Single edits to a minibinder against a nitroreductase domain

An arginine in a loop near the target's N terminus stands out in this site, pairing with aspartates of the starting binder. The target is a nitroreductase domain-containing protein from Ustilaginales, and the binder has 68 residues. All structures and effects described here come from computation, not experiment.

Target sequence: MSLPQATQTFLSQLAVRRSTYTLAKTSAILSADQIHTILSTVLRVSPSSFNSKSPRLVLLLGAEHDEYWSSTVPTALTAAIKSNGGDDKAVAGAVGRLEMFKPAVGTVLFFESGAVVKTQQDNIPQYAANFPTWSEHASAIAQTNAWVALTNAGYGANLQHYGNLTESKLKEKFSLPEDWKFKAELVFGAKTDEPKPKEYDEEQENKDRLKVFGA

Starting binder: SEYIVLLEAKKKDNPDEEIYFVYIVDADDYEKMKDLDDYSDIYKKFSHDPDDADDYDFDGAEVIKLNN

Folding the sequences together gives this model.
């Protein structure tokens, strides 16, 4: 029996999200204001433990996106590799990978508010050990919602974690609060190629991954 | 502690070009990577959408432990 049409449409919109790395700049899909509207909506509708509203987003466009991938990340990555015993080949390989991100339209940076987590820990000490984990869940939900939304707008996107090396520089450059904890970058742009079709045997996968009781 | 893992590959249709996949992972995820028998399993398990895994020959990995 088929699902209601509205449900089928929504599930199709979830299914279009893929990791897409062949990206280009475009002004033809959305304006900066429209991207802001999407990200504002993501922040409003994404749930968080105890409704903490812990996610924080930074949107890099234009020259700020370009500088992040052509200077900020390569500098931090080179330093991390060299100061920890990596050779010139490792540097060249790692930095070479970054060339696929600069041609994109922009980057969404995802942070979690450390101050919010601390306040929750102080207010509900019984769950103090849980709030950091639940903050990670909140960020993952916001990341997924942004990815799905931008993909449905017509962008390709991919998720990266170079901010683990650039967090201090980002905070300094953009005067971000010290308590913000970097979680991910979502790089998005015009697709110049399509990802490979997904192969997935639902019947076989569900035997392990989806259990039903009480039906 | 964090780790940079450089997964080395070549596209089967362009084997003169070496490609690197870069993972910046914590110690727990690094331990999971260490238990894998095959470089292609790193790609299949640590990439979000690894459906193109068969396009590559994975021929090595370099690991750099980050000291804080």
């Amino acid at each position: 029996m088929s699902l209601p049409q509205a449900t089928q449409t929504f599930l199709s919109q979830l299914a279009v999200r893929r990791s897409t790395y062949t990206l280009a700049k475009t002004s033809a899909i959305l304006s900066a204001d429209q991207i802001h509207t999407i990200l504002s909506t993501v922040l409003r509708v994404s749930p968080s433990s105890f409704n903490s509203k812990s996610p924080r987003l930074v949107l890099l466009l234009g020259a700020e996106h370009d500088e992040y991938w052509s200077s900020t990340v390569p500098t931090a990555l080179t330093a991390a590799i060299k100061s920890n015993g990596g050779d010139d080949k490792a540097v060249a390989g790692a930095v070479g990978r970054l060339e696929m991100f600069k041609p994109a339209v922009g980057t969404v940076l995802f942070f979690e508010s450390g101050a919010v987590v601390k306040t929750q820990q102080d207010n509900i000490p019984q769950y103090a050990a849980n709030f950091p984990t639940w903050s990670e869940h909140a960020s993952a939900i916001a990341q997924t919602n942004a990815w799905v939304a931008l993909t449905n707008a017509g962008y390709g996107a991919n998720l990266q974690h170079y901010g683990n090396l650039t967090e201090s520089k980002l905070k300094e450059k953009f005067s971000l609060p010290e308590d913000w904890k970097f979680k991910a970058e979502l790089v998005f742009g015009a697709k110049t190629d399509e990802p490979k079709p997904k192969e997935y045997d639902e019947e076989q996968e569900n035997k392990d991954r989806l259990k039903v009781f009480g039906a | 502690s964090e780790y940079i893992v450089l997964l080395e590959a070549k596209k089967k249709d362009n084997p003169d070009e070496e490609i690197y996949f870069v993972y910046i992972v914590d110690a727990d995820d690094y331990e999971k990577m260490k238990d894998l028998d095959d470089y292609s399993d790193i790609y299949k398990k640590f990439s979000h959408d690894p459906d193109d895994a068969d396009d590559y020959d994975f021929d090595g990995a370099e690991v750099i432990k980050l000291n804080n």

That arginine, R18, forms a basic patch with the target's R17, K196 and K198, while the binder's strands lie against nearby target helices. Each variant is compared with the parent sequence, the best design up to that point.

Y to W at position 20, in the binder's second strand, leaves predicted affinity about level. Tyrosine rests on the target's G93, and the larger indole also reaches K89 and A90. Binder D49 gains a salt bridge to target K198, but the additions bring no clear benefit, and the parent sequence is kept.

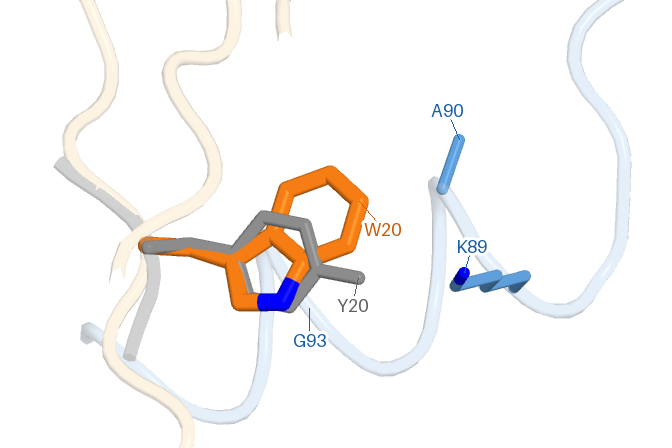
Y to W at position 20 beside target K89, A90 and G93, with the old side chain gray, the new one orange and target residues blue. The close-ups each come from a single predicted structure, whose polar contacts are dashed; some don't hold up in repeat predictions, and the text doesn't count them.

Introduced into a binder loop, D to E at position 49 gives a lower predicted affinity. Aspartate forms salt bridges with target R17 and R18 and hydrogen bonds with both the side chain and backbone of S19. Glutamate keeps R18 and the backbone bond but loses the other two, and binder H48 leaves target W147. The charge is unchanged, so the extra methylene probably spoils the fit.

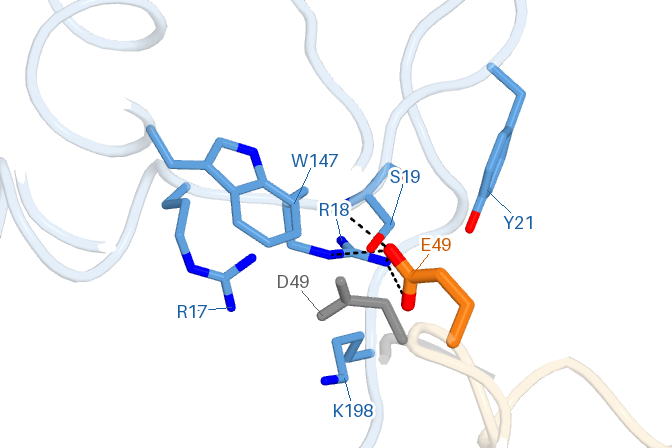
D to E at position 49, with target R17, R18, S19 and W147.

The edit D to L at position 51, in the binder's third helix, compromises modelled affinity. Leucine gives up aspartate's salt bridge to target R18, still touches K198 and reaches Y200. Binder D52, D13 and D55 now pair with target R18, K196 and K198, respectively. Removing an acid from so basic a neighborhood may be the cost, although the new pairings leave the explanation uncertain.

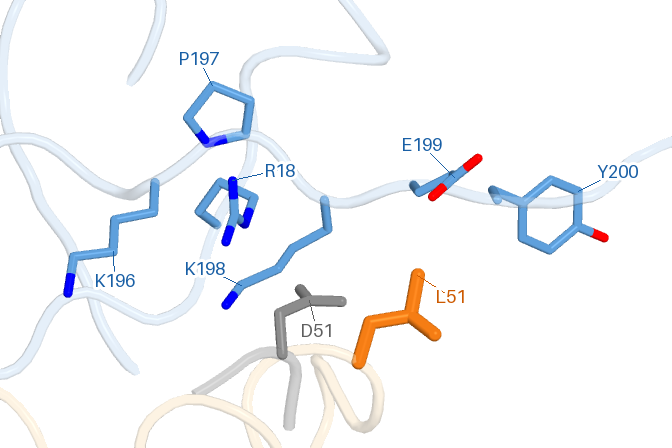
D to L at position 51, with target R18, K196, K198 and Y200.

Within the binder, D to R at position 49 sharply decreases predicted affinity. Arginine finds no stable partner in place of target R17, R18 and S19, and the adjacent binder H48 loses both W147 and L159 of the target. Repulsion from the target's arginines is the likely cause.

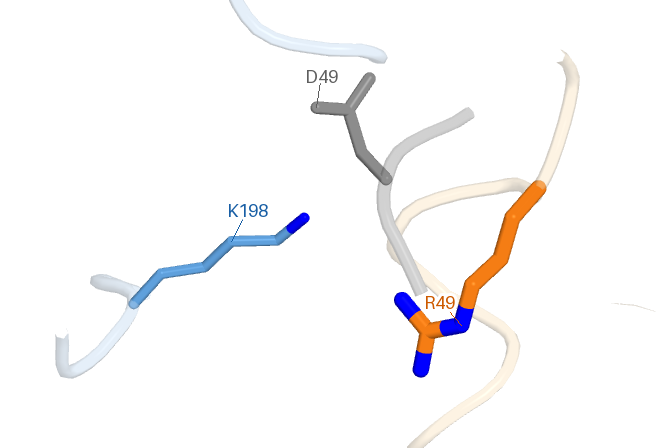
D to R at position 49 near target K198, with the old binder superimposed on the new pose.

I to S at position 4, in the binder's first strand, is a large predicted setback. Isoleucine only grazes the target's L77, A80, I81 and L165. Serine touches L165, but the binder shifts: its L6 moves from target A90 to I81, and its V22 leaves A94 and R97. A small polar group apparently cannot stand in for nonpolar bulk here.

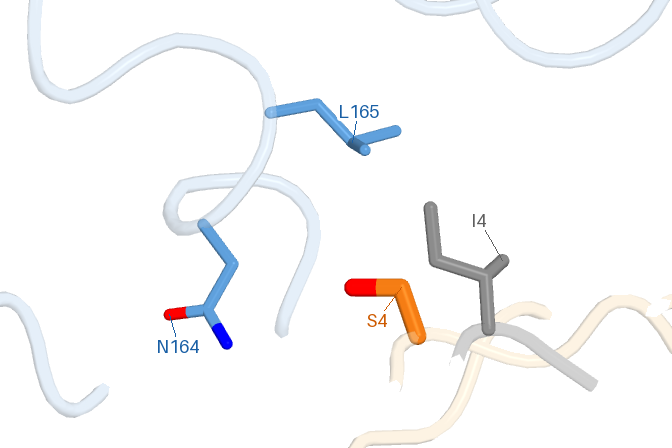
I to S at position 4 near target N164 and L165, with the old binder superimposed on the new pose.

D to H at position 49 weakens modelled binding. Histidine holds none of aspartate's contacts with target R17, R18 and S19, and binder H48 again parts from target W147 and L159. The penalty is smaller than with arginine, consistent with a mostly neutral ring that forfeits the attraction without adding much repulsion.

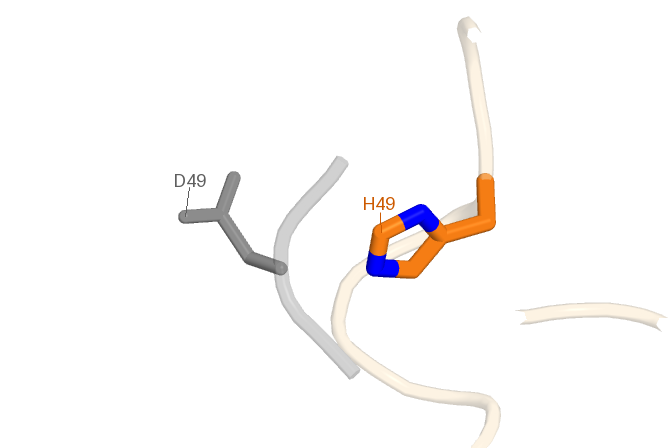
D to H at position 49, with the old binder superimposed on the new pose and no target residue near enough to show.

With Y to L at position 20, predicted affinity goes down. Leucine still meets target G93, but binder L6 loses target A94 and binder V22 loses R97. Glycine leaves a flat patch on a helix, which an aromatic ring may cover better than a branched side chain.

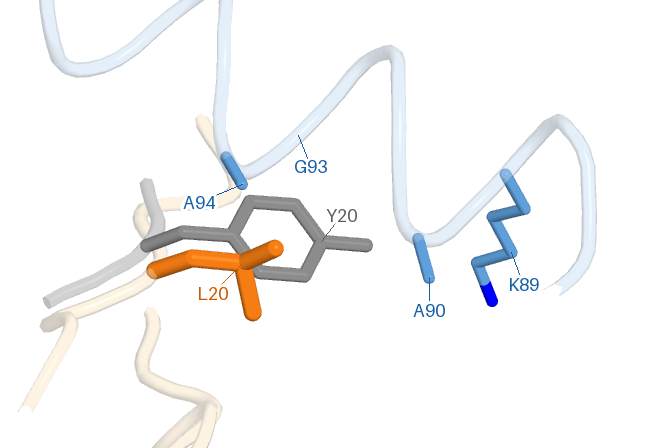
Y to L at position 20, with target K89, A90, G93 and A94.

Placed in the binder's second strand, I to M at position 24 gives a reduced computed affinity. Isoleucine sits against target Y162, N164 and L165. Methionine drops N164, and contacts with target A80, G86 and W147 lapse elsewhere. The stiffer, beta-branched isoleucine probably suits both the strand and this surface better.

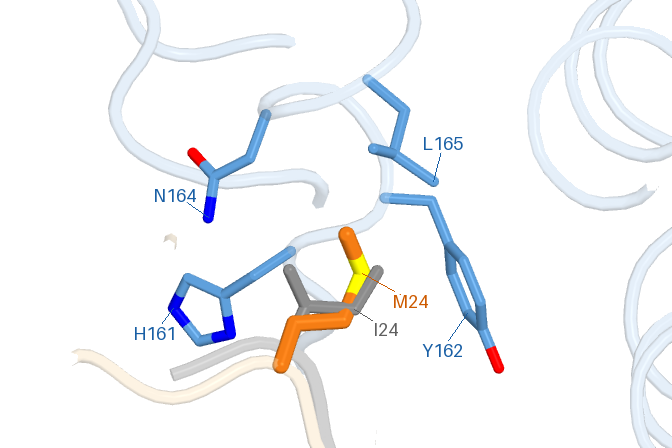
I to M at position 24, with target Y162, N164 and L165.

The edit I to A at position 4 severely compromises predicted affinity. No reliable placement of the binder emerges, so new contacts cannot be described. As with serine, the result suggests that isoleucine's bulk matters more than its light contact with the target implies, perhaps by supporting the binder's own sheet.

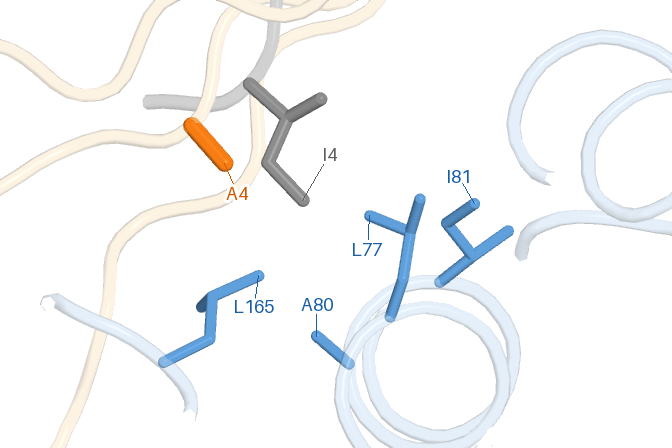
I to A at position 4, with target L77, A80, I81 and L165.

At the same site, I to M at position 4 greatly decreases modelled affinity. Methionine makes firmer contact with target L77 and I81, yet binder L6, V22 and I24 lose target A94, R97 and Y162, respectively. Nonpolar bulk alone therefore seems insufficient, and isoleucine's branched shape may be what seats the neighboring residues.

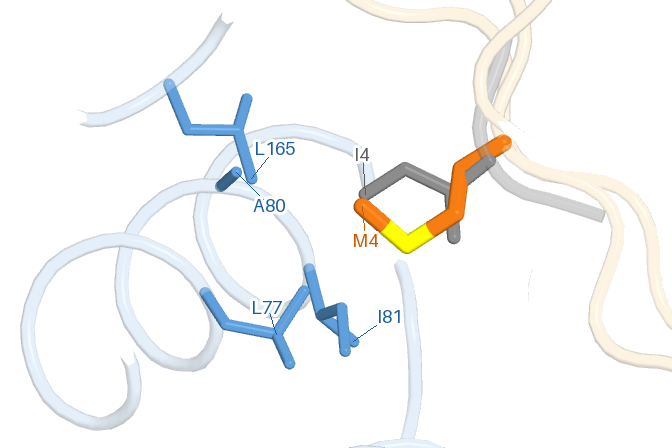
I to M at position 4, with target L77, A80, I81 and L165.

I to M at position 64, in the binder's third strand, amounts to a large predicted setback. Methionine keeps isoleucine's contacts with target I81 and N84 but not G86. Binder L6, V22 and L66 also lose target A94, R97 and A80. This local change seems too small to explain the drop, and the longer side chain may disturb how the whole sheet sits.

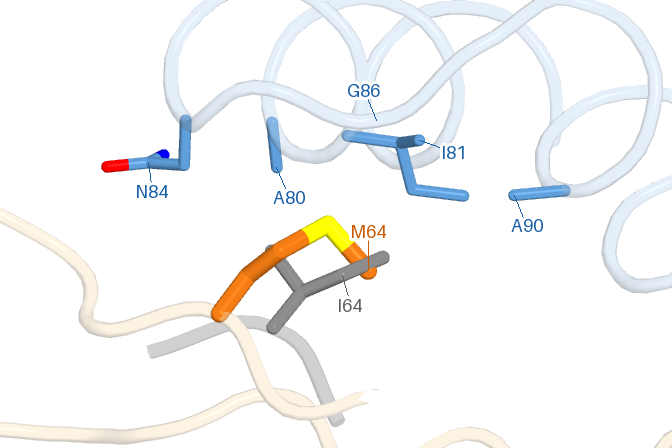
I to M at position 64, with target A80, I81, N84 and G86.

E to R at position 62, also in the third strand, strengthens predicted binding. Glutamate lies close to the like-charged target D87, whereas arginine forms a salt bridge with it and touches A90. At the basic patch, the binder's aspartates change partners much as they do with leucine at position 51, a variant that fares worse. The gain thus more plausibly comes from turning repulsion into attraction at D87. This variant becomes the parent sequence.

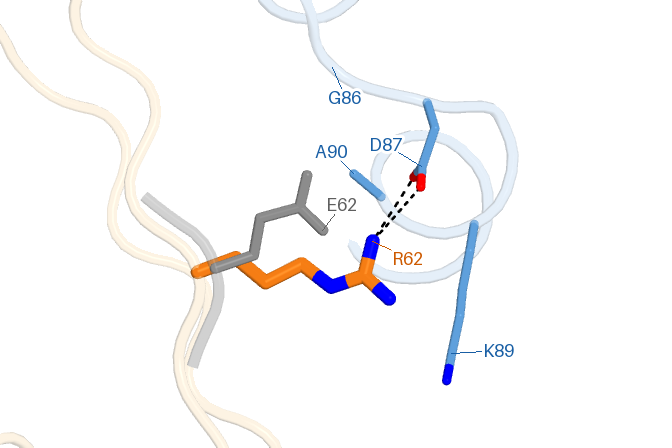
E to R at position 62, with target G86, D87, K89 and A90.

With R62 now in the binder, D to E at position 49 sends predicted affinity down. Glutamate this time keeps target R17 and both hydrogen bonds to S19, but loses R18. In either background it engages just one of the arginines, which suggests that aspartate's shorter reach is needed to hold both.

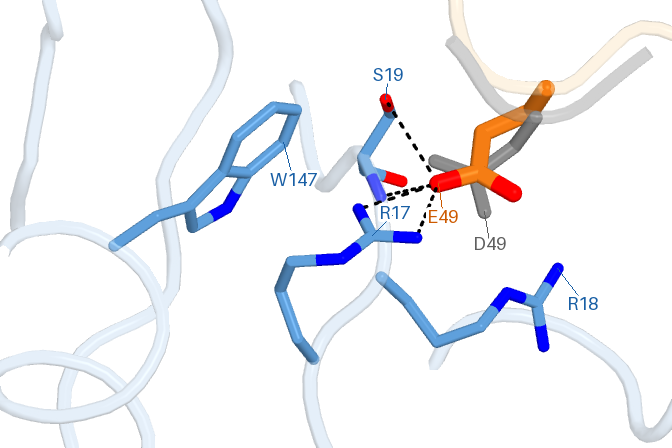
D to E at position 49, with target R17, R18, S19 and W147.

Introduced into this parent sequence, Y to W at position 20 gives an improved predicted affinity. Tryptophan again extends contact from target G93 to K89 and A90, and it preserves a backbone hydrogen bond that tyrosine now makes with R97. Binder E8 gains a salt bridge to target K89, while binder L6 loses A94. The same edit is neutral in the starting binder, so its benefit appears to depend on R62, which borders the same stretch of target. The variant is carried forward as the parent sequence.

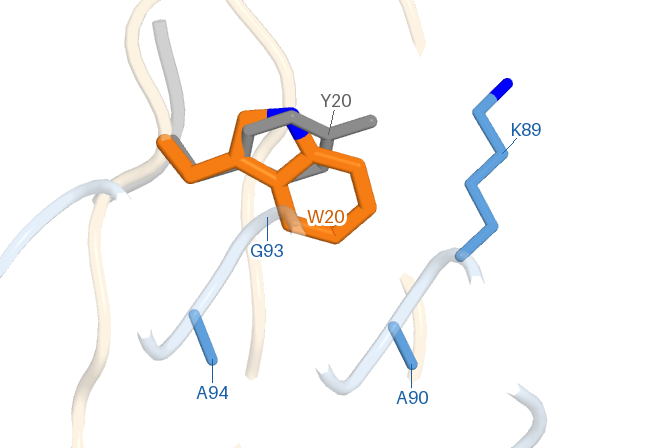
Y to W at position 20, with target K89, A90, G93 and A94.

The edit K to L at position 45, in the binder's second helix, lowers computed affinity. Neither side chain has a lasting contact with the target, so the effect is presumably indirect. The binder's D13 and D52 lose their salt bridges to target K196 and R18, and its W20 loses the hydrogen bond to R97. New pairings of binder D49 with target K198 and binder D55 with K196 do not appear to compensate.

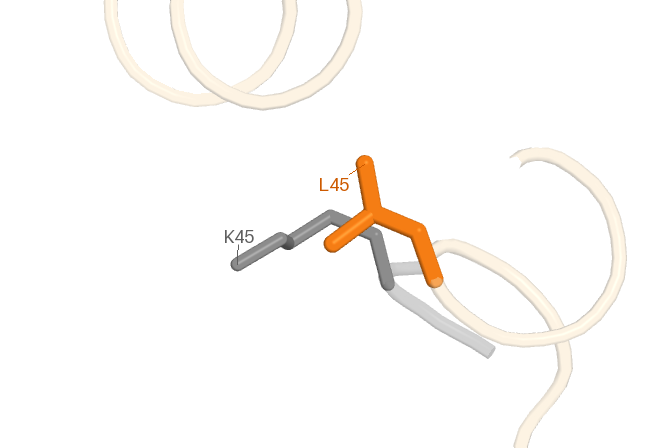
K to L at position 45, with no target residue near enough to show.

The best design combines E to R at position 62 with Y to W at position 20. It is predicted to bind far better than the starting binder, and its interface is modelled with confidence.

Final binder: SEYIVLLEAKKKDNPDEEIWFVYIVDADDYEKMKDLDDYSDIYKKFSHDPDDADDYDFDGARVIKLNN

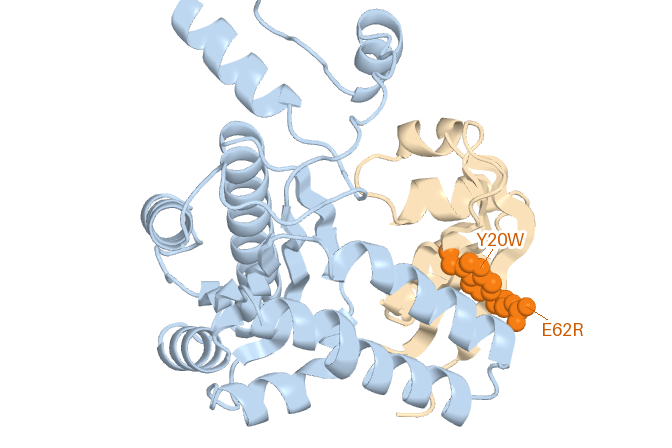
The final complex, with the target pale blue, the binder pale orange and the side chains that differ from the start as orange spheres.

For this target, the predictions favor charge matched to each patch. Binder position 49 calls for aspartate, which joins target R17, R18 and S19, and a longer acid, histidine or arginine all fare worse. The aspartate at binder position 51 is worth keeping, while position 62 benefits from a positive side chain opposite target D87. Position 20 favors an aromatic ring over target G93, with tryptophan preferred once arginine occupies position 62.

Along the binder's sheet, the predictions favor isoleucine at position 4 beside target L77 and I81, at 24 against Y162 and L165, and at 64 against I81 and N84. They argue against methionine at any of these, small side chains at position 4, and leucine at positions 20, 45 and 51, even where the original residue makes little or no contact with the target.